Minibinder mutants against a virion structural protein

The starting design is an 84-residue minibinder that lays its second and third helices across strands and loops of its target, a virion structural protein. All structures and binding outcomes here are computed predictions, not measurements.

Target sequence: MIGPSIGMTGSEVQAMIEQAMASGSPMTVMNQAVAEGQTVTIPNTNNDVTLNLETGGAQLNAVTINLPGNSDGRVGQRVFVNSDGQIALAHFQSSITVNGADYMFNPGDNCVFYRNKPAILSRITA

Starting design: SSELEKLKEEVRRRFAEFLEEKGGKPSESDLFEFSMEMRKFIEREVAKVAKGKEAEEALKELNQVLFNLLKEEQRKQRERRRRQ

Co-folded model of the target and the binder:
């Protein structure tokens, strides 16, 4: 599951793993059907989140995903986004800072954001 | 239909123009913005010529044309990065 992300050292990855395990955070699981051009919004929560996108067998061109926007968020929060189908361009955005480019999903791909500062979510997967 | 085939060609033409405007190297953000604008275009144009199930099938076909164009561009960008 975990590999080096852009700009992360091995010690930075280890620190995030240790922090996540120590937190014991509850997980919010969302299963969302998604259609062409749709926006999916993750609630402003400090829980870790798993968002499972369900494409219905369609190949989608563009989808927007609003990440949690609470500016006093929990450092260590992980937001996992998975898709059961192809999405050529997944655009992640928030009212807080999002570090991470748009992402392409193939089936089985995992996209993970990590809250490294209260108002910053950073993509840690390639 | 001849109207649907004209729209498919228009989607391809607009993508080619977009690539030209970006010097052949659009960013991921450029691609996303273009795709959202093309979704609006496709919806508007299909609404002029079809309704109900026929419109649904036309949207599916046109979105598939766009998807194939996006995936091919993404493939080319990965090839370019490997050569650098």
């Amino acid at each position: 599951m975990i590999g080096p992300s852009i700009g992360m050292t091995g010690s930075e990855v280890q620190a995030m793993i240790e922090q996540a395990m120590a937190s014991g955070s509850p997980m919010t699981v969302m299963n969302q059907a998604v259609a062409e051009g749709q926006t999916v919004t993750i609630p402003n929560t400090n829980n870790d989140v798993t968002l499972n996108l369900e494409t219905g067998g369609a190949q989608l061109n563009a989808v927007t995903i609003n990440l949690p926007g609470n500016s006093d968020g929990r450092v260590g929060q992980r937001v996992f986004v998975n898709s059961d189908g192809q999405i050529a361009l997944a655009h992640f955005q928030s009212s807080i800072t999002v570090n991470g480019a748009d992402y392409m999903f193939n089936p089985g791909d995992n996209c993970v954001f990590y809250r490294n500062k209260p108002a910053i979510l950073s993509r840690i997967t390639a | 239909s001849s109207e649907l085939e004209k729209l498919k060609e228009e989607v391809r033409r607009r993508f080619a123009e977009f690539l030209e405007e970006k010097g052949g190297k659009p960013s991921e953000s450029d691609l996303f913005e273009f795709s959202m604008e093309m979704r609006k275009f496709i919806e508007r144009e299909v609404a002029k010529v079809a309704k109900g199930k026929e419109a649904e099938e036309a949207l599916k076909e046109l979105n598939q044309v766009l998807f194939n164009l996006l995936k091919e561009e993404q493939r080319k960008q990965r090839e370019r990065r490997r050569r650098q």

On the binder's helix 2, Leu31 and Phe32 cover a strand surface made of target Ala62, Leu89 and His91, while Met36 and Arg39 meet the target loop at Glu36 and Gly37. Helix 3 runs past target Asn61, settles Phe67 among the neighbouring loops, and continues toward target Met104 and Asn106.

The first mutant carries Leu66→Pro, replacing a helix 3 leucine that rests against target Asn61. The predicted effect on affinity is strongly detrimental, and the starting design stays. No reliable bound arrangement emerges. Proline lacks a backbone amide hydrogen and probably distorts the helix where it crosses the target.

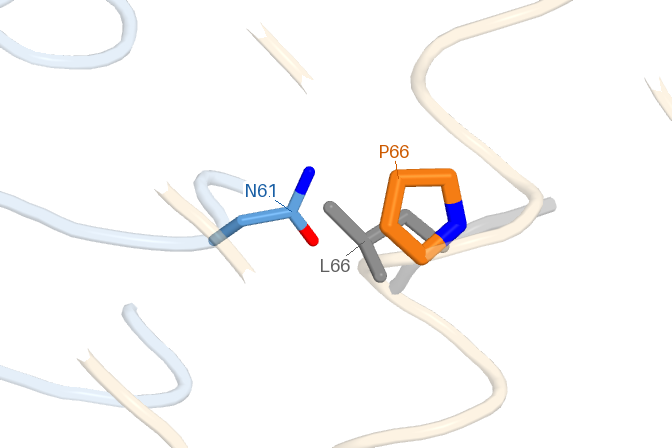
Leu66→Pro beside target Asn61, laid onto the earlier design's pose, with the old side chain gray, the new one orange and the target residue blue. These views use one predicted model apiece and draw its polar contacts as dashes; the description keeps to bonds found in a majority of the models.

Phe67→Tyr alters a ring that contacts target Gln59, Leu60, Gln86 and Ala88, at a residue whose backbone hydrogen-bonds to target Asn61. This binder is predicted to bind far more weakly than the starting design and is dropped. Its placement is uncertain, but the added hydroxyl may find neither room nor a partner among these loops.

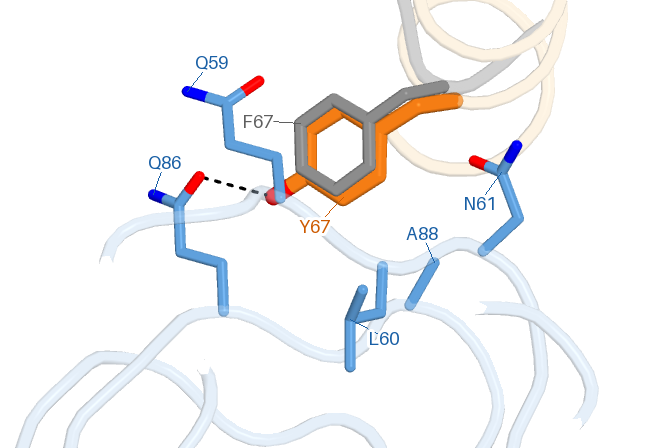
Phe67→Tyr among target Gln59, Leu60, Asn61, Gln86 and Ala88.

Ser35→Asp/Leu70→Met changes a helix 2 serine that grazes target Ala62 and Leu89 and a helix 3 leucine lying against target Asn61, Ala88 and Leu89. The mutant shows much poorer predicted binding and is set aside. It has no dependable docked position. A charge beside nonpolar residues could be costly, as could a more flexible side chain at 70, and the two effects cannot be separated.

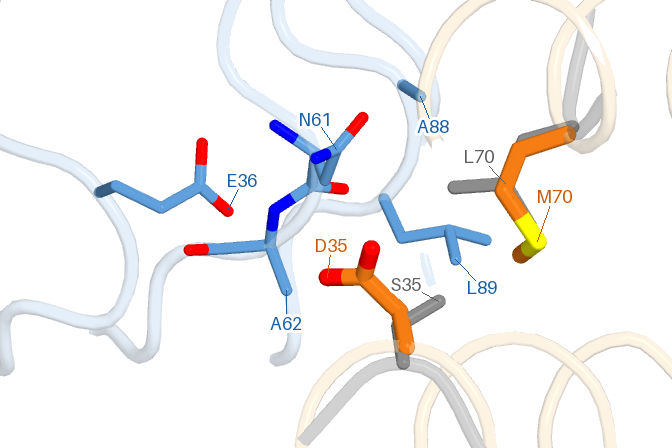
Ser35→Asp/Leu70→Met laid onto the earlier design's pose, near target Asn61, Ala62, Ala88 and Leu89.

Asn63→Arg replaces a helix 3 residue that touches target Glu36 and hydrogen-bonds through its backbone to target Asn61. The binder bearing it outperforms the starting design in predicted binding and becomes the best design so far. Arginine keeps the same contacts, so these do not explain the gain, though its guanidinium group may suit the acidic glutamate.

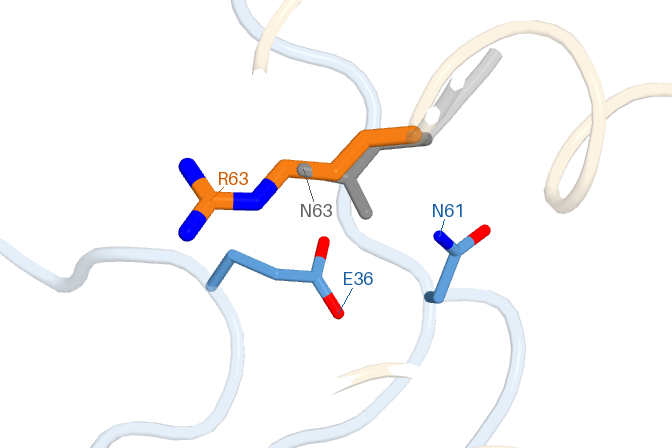
Asn63→Arg beside target Glu36 and Asn61.

Arg63→Lys puts a different positive side chain in place of the arginine next to target Glu36 and Asn61. The expected effect on affinity is severely detrimental, so Arg63 stays. The mutant cannot be placed with confidence. Positive charge alone seems not to account for arginine's advantage, and the size of the loss is unexplained.

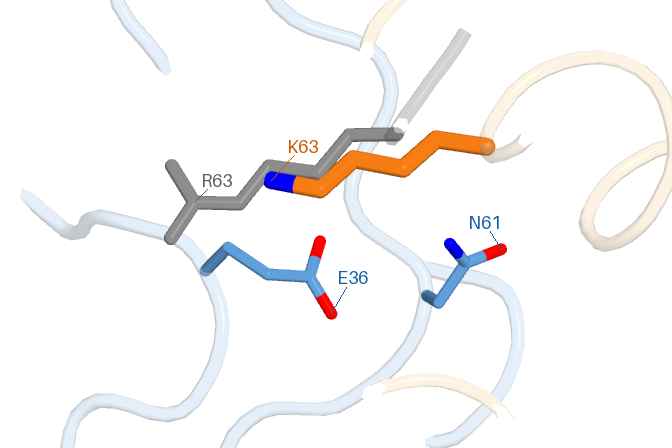
Arg63→Lys beside target Glu36 and Asn61.

Phe32→Leu replaces the helix 2 ring that now spans target Ala62, Val63, Leu89 and His91. This binder is modelled as binding much more weakly than the best design so far, and Phe32 is retained. No convincing complex results. Leucine is also hydrophobic, but probably lacks the breadth to cover this strand surface.

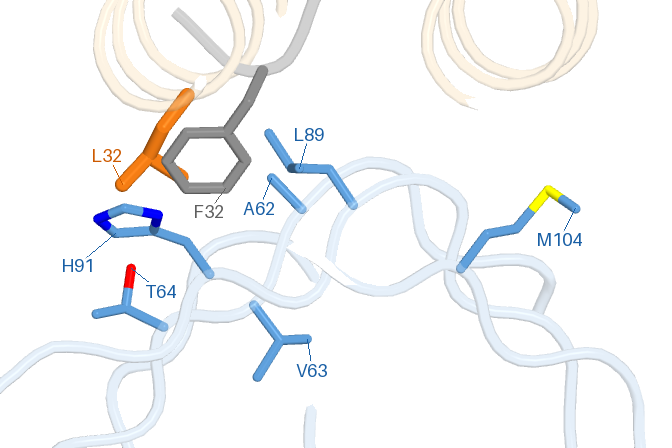
Phe32→Leu with target residues including Ala62, Val63, Leu89 and His91.

Glu28→Leu/Arg39→Asn changes two helix 2 residues, a glutamate that now only brushes target Leu89 and an arginine lying against target Glu36 and Gly37. The mutant shows far better predicted binding, and both edits are carried forward. Leu28 contacts target Asp102 and Met104, while Asn39 still meets target Glu36. Replacing a negative charge near target Asp102 with a nonpolar group is a plausible benefit, although neither edit is tested alone.

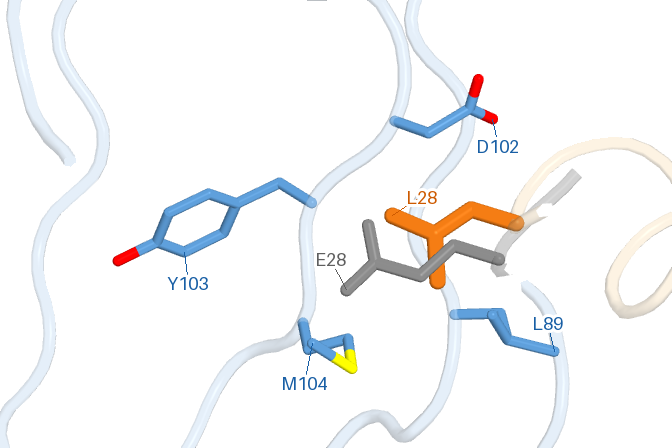
Glu28→Leu near target Leu89, Asp102, Tyr103 and Met104.

Asn39→Asp/Arg63→Met edits two residues that both touch target Glu36. The binder bearing this pair is predicted to underperform the best design so far by a wide margin and is discarded. Asp39 brings a negative charge close to that glutamate, and Met63 keeps only the backbone hydrogen bond to target Asn61. Binder Phe32 also loses target Val63, and binder Met36 loses target Ala62. Charge repulsion likely contributes, perhaps along with the loss of arginine.

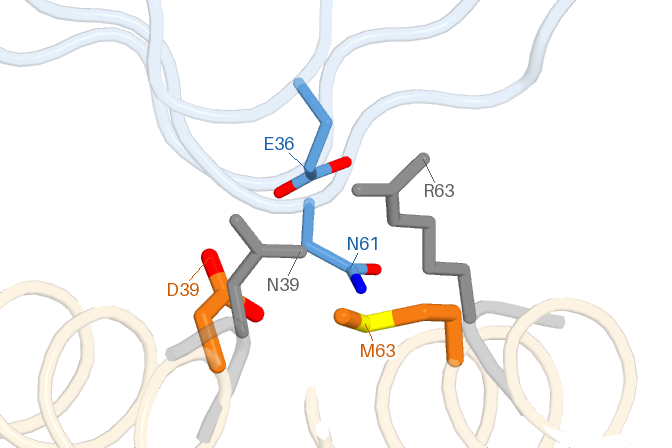
Asn39→Asp/Arg63→Met beside target Glu36 and Asn61.

Leu31→Ile reshapes the helix 2 side chain that leans on target Leu89. The computed effect on affinity is detrimental, and Leu31 stays. Isoleucine only skims target Leu89, and binder Leu70 loses its contact there too, although binder Asn39 gains a hydrogen bond to target Glu36. Branching closer to the backbone probably loosens this hydrophobic cluster.

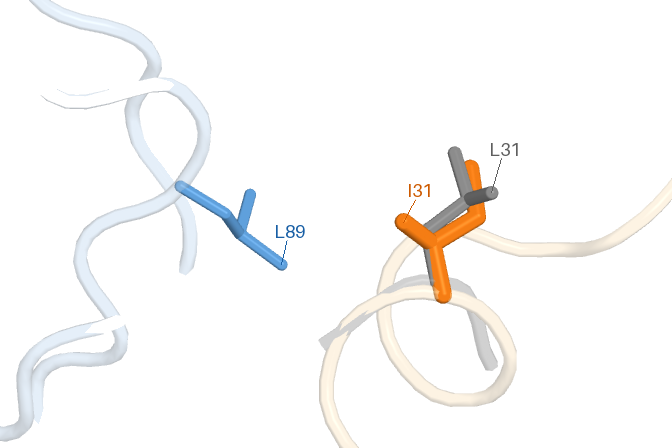
Leu31→Ile beside target Leu89.

Lys71→Ser shortens a helix 3 residue that hydrogen-bonds to target Asn106. This binder is expected to bind more weakly than the best design so far and is not kept. Serine makes only glancing contact with target Met104 and appears too short to reach the lysine's partner.

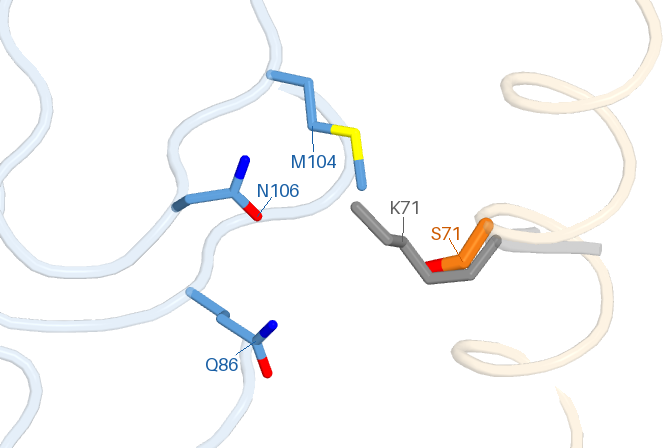
Lys71→Ser near target Gln86, Met104 and Asn106.

Arg63→Asn/Leu70→Ile returns the starting residue to the site beside target Glu36 and changes the leucine that meets target Asn61, Ala88 and Leu89. The mutant shows poorer predicted binding, and neither edit is adopted. Asn63 makes the same contacts as arginine, while Ile70 loses target Ala88. The earlier comparison at position 63 suggests that the reversion costs something, and the altered fit at 70 may add to it.

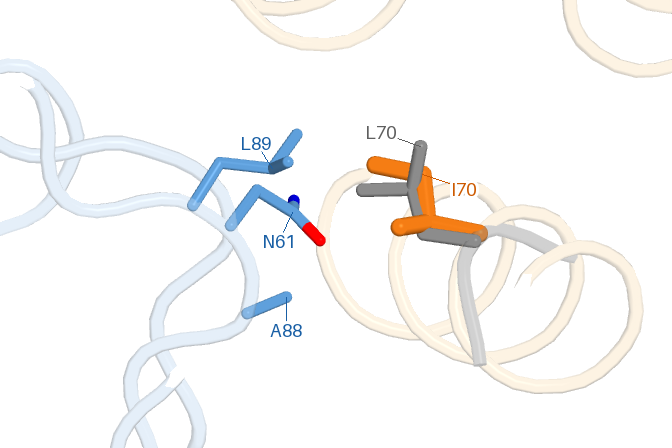
Leu70→Ile near target Asn61, Ala88 and Leu89.

Leu31→Met/Arg63→Ser changes residues that touch target Leu89 and Glu36, respectively. The binder bearing both underperforms the best design so far in modelled binding and is left behind. Met31 still reaches target Leu89. Ser63 keeps the backbone bond to target Asn61 but loses target Glu36, which gains a hydrogen bond from binder Asn39. Serine's short reach may be responsible, though a cost from methionine cannot be excluded.

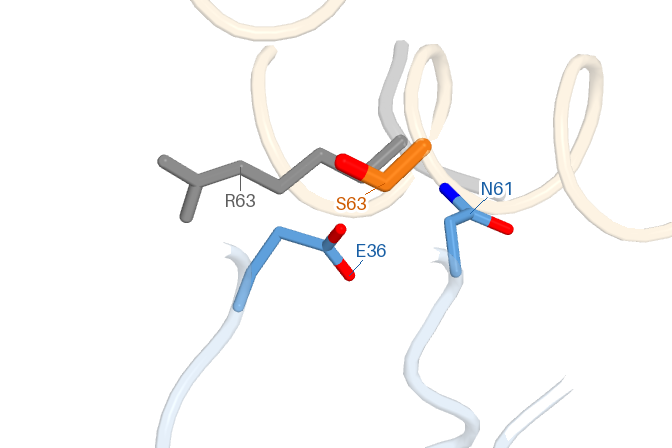
Arg63→Ser beside target Glu36 and Asn61.

Asn39→Ile puts a nonpolar side chain where asparagine touches target Glu36. The predicted effect on affinity is beneficial, making this the best design so far. Isoleucine retains that contact and also reaches target Ala62. It probably fits between the alanine's methyl group and the hydrocarbon part of the glutamate, a reminder that charged residues offer nonpolar surface too.

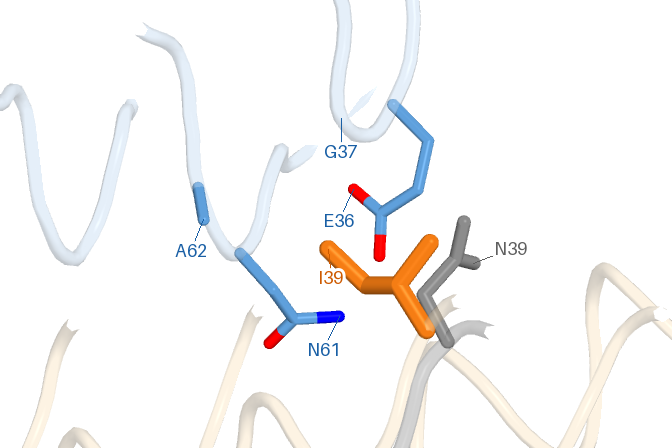
Asn39→Ile near target Glu36, Gly37, Asn61 and Ala62.

Leu31→Gly/Phe32→Met edits neighbours that share target Leu89, with the ring also covering target Ala62, Val63 and His91. This binder is predicted to bind far more weakly than the best design so far, and both edits are dropped. Its bound position is unresolved. The pair likely strips away much of the hydrophobic cover over the strands, and glycine may also destabilize helix 2.

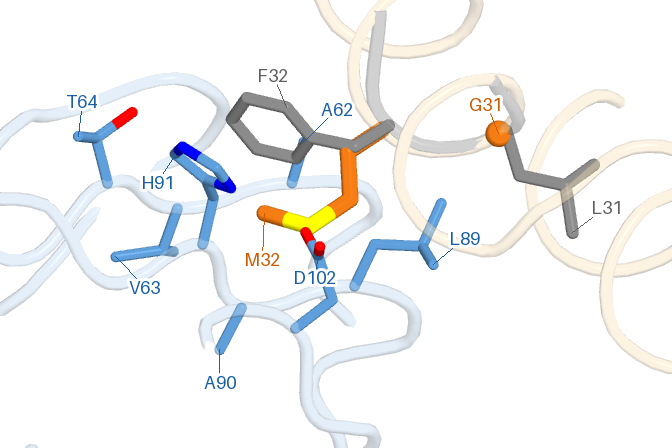
Leu31→Gly/Phe32→Met laid onto the earlier design's pose, near target Ala62, Val63, Leu89 and His91.

Leu66→Pro comes up again in the current background, where the leucine still rests against target Asn61. The mutant shows much poorer computed binding, so Leu66 stays. This time proline is seen touching target Asn61, but binder Leu31, on the other helix, loses target Leu89. That distant change is consistent with a distorted helix shifting how the whole binder sits.

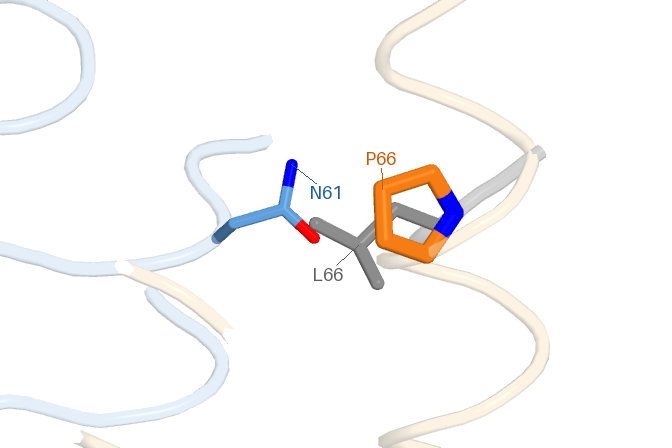
Leu66→Pro beside target Asn61.

Ile39→Gly removes the side chain that contacts target Glu36 and Ala62. The binder bearing it is expected to underperform the best design so far, and Ile39 is retained. Glycine makes no lasting contact with the target, supporting the idea that nonpolar bulk is useful here. Its flexibility may also weaken the helix.

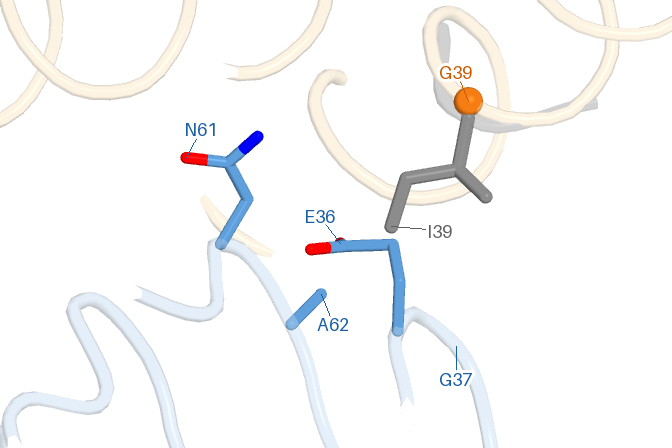
Ile39→Gly near target Glu36, Gly37, Asn61 and Ala62.

Leu59→Lys/Gln74→Leu changes two helix 3 residues. The leucine has no consistent target partner, while the glutamine lies against target Met104 and now hydrogen-bonds to the backbone of target Ala88. The modelled effect on affinity is detrimental, and the pair is not kept. Lys59 likewise finds no partner, and Leu74 keeps the methionine contact without the hydrogen bond. That missing bond is a likely cause, although Lys59 could affect the binder's own fold.

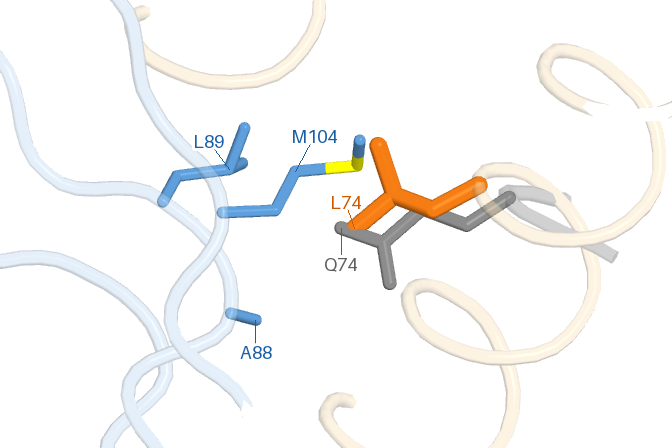
Gln74→Leu near target Ala88, Leu89 and Met104.

Leu31→Lys/Arg63→His replaces the leucine on target Leu89 and the arginine beside target Glu36 and Asn61. This binder is predicted to bind about as strongly as the best design so far, which stays in place. Both new residues preserve those contacts, though binder Ile39 loses target Ala62 and binder Gln74 loses its bond to target Ala88. Lysine's hydrocarbon stem may stand in for leucine, and histidine's flat ring for arginine's guanidinium, but the edits could also offset each other.

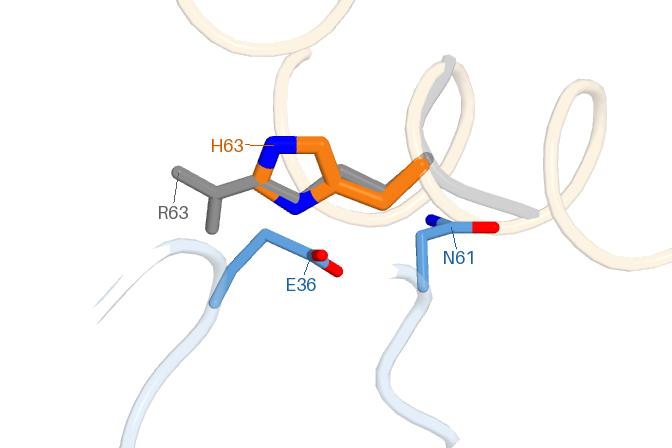
Arg63→His beside target Glu36 and Asn61.

The best design overall differs from the start by Glu28→Leu/Arg39→Ile/Asn63→Arg. Its predicted binding is far better than that of the starting design, and its interface is modelled with confidence.

Final design: SSELEKLKEEVRRRFAEFLEEKGGKPSLSDLFEFSMEMIKFIEREVAKVAKGKEAEEALKELRQVLFNLLKEEQRKQRERRRRQ

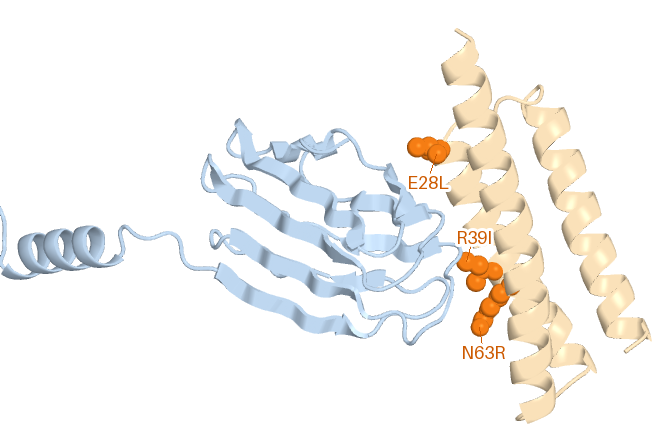
The whole final complex, with the target pale blue, the binder pale orange and the side chains that differ from the start shown as orange spheres.

On helix 2, the predictions favor a largely nonpolar face. It has an aromatic Phe32 over target Ala62, Val63, Leu89 and His91, Leu31 against target Leu89, and Ile39 bridging target Glu36 and Ala62. Leu28 near target Asp102 belongs to this face, though its support comes from a paired edit. Binder Met36 also contacts the target but is never varied.

On helix 3, the predictions favor an unbroken helix whose backbone hydrogen-bonds to target Asn61, with Leu66, Phe67 and Leu70 fitted against the target loops. Long polar side chains border them: Arg63 at target Glu36, the unvaried Gln64 at target Gln59, Lys71 at target Asn106, and Gln74 at the backbone of target Ala88. His63 with Lys31 is tolerated as a pair.

The predictions argue against proline at binder position 66, tyrosine at 67, leucine at 32 and lysine at 63, and less strongly against isoleucine at 31, glycine at 39 and serine at 71. Aspartate at 35 or 39 is also suspect, though each appears only with another edit. Several of these swaps look conservative, so this target seems to ask for a particular side-chain shape as much as for a chemical class.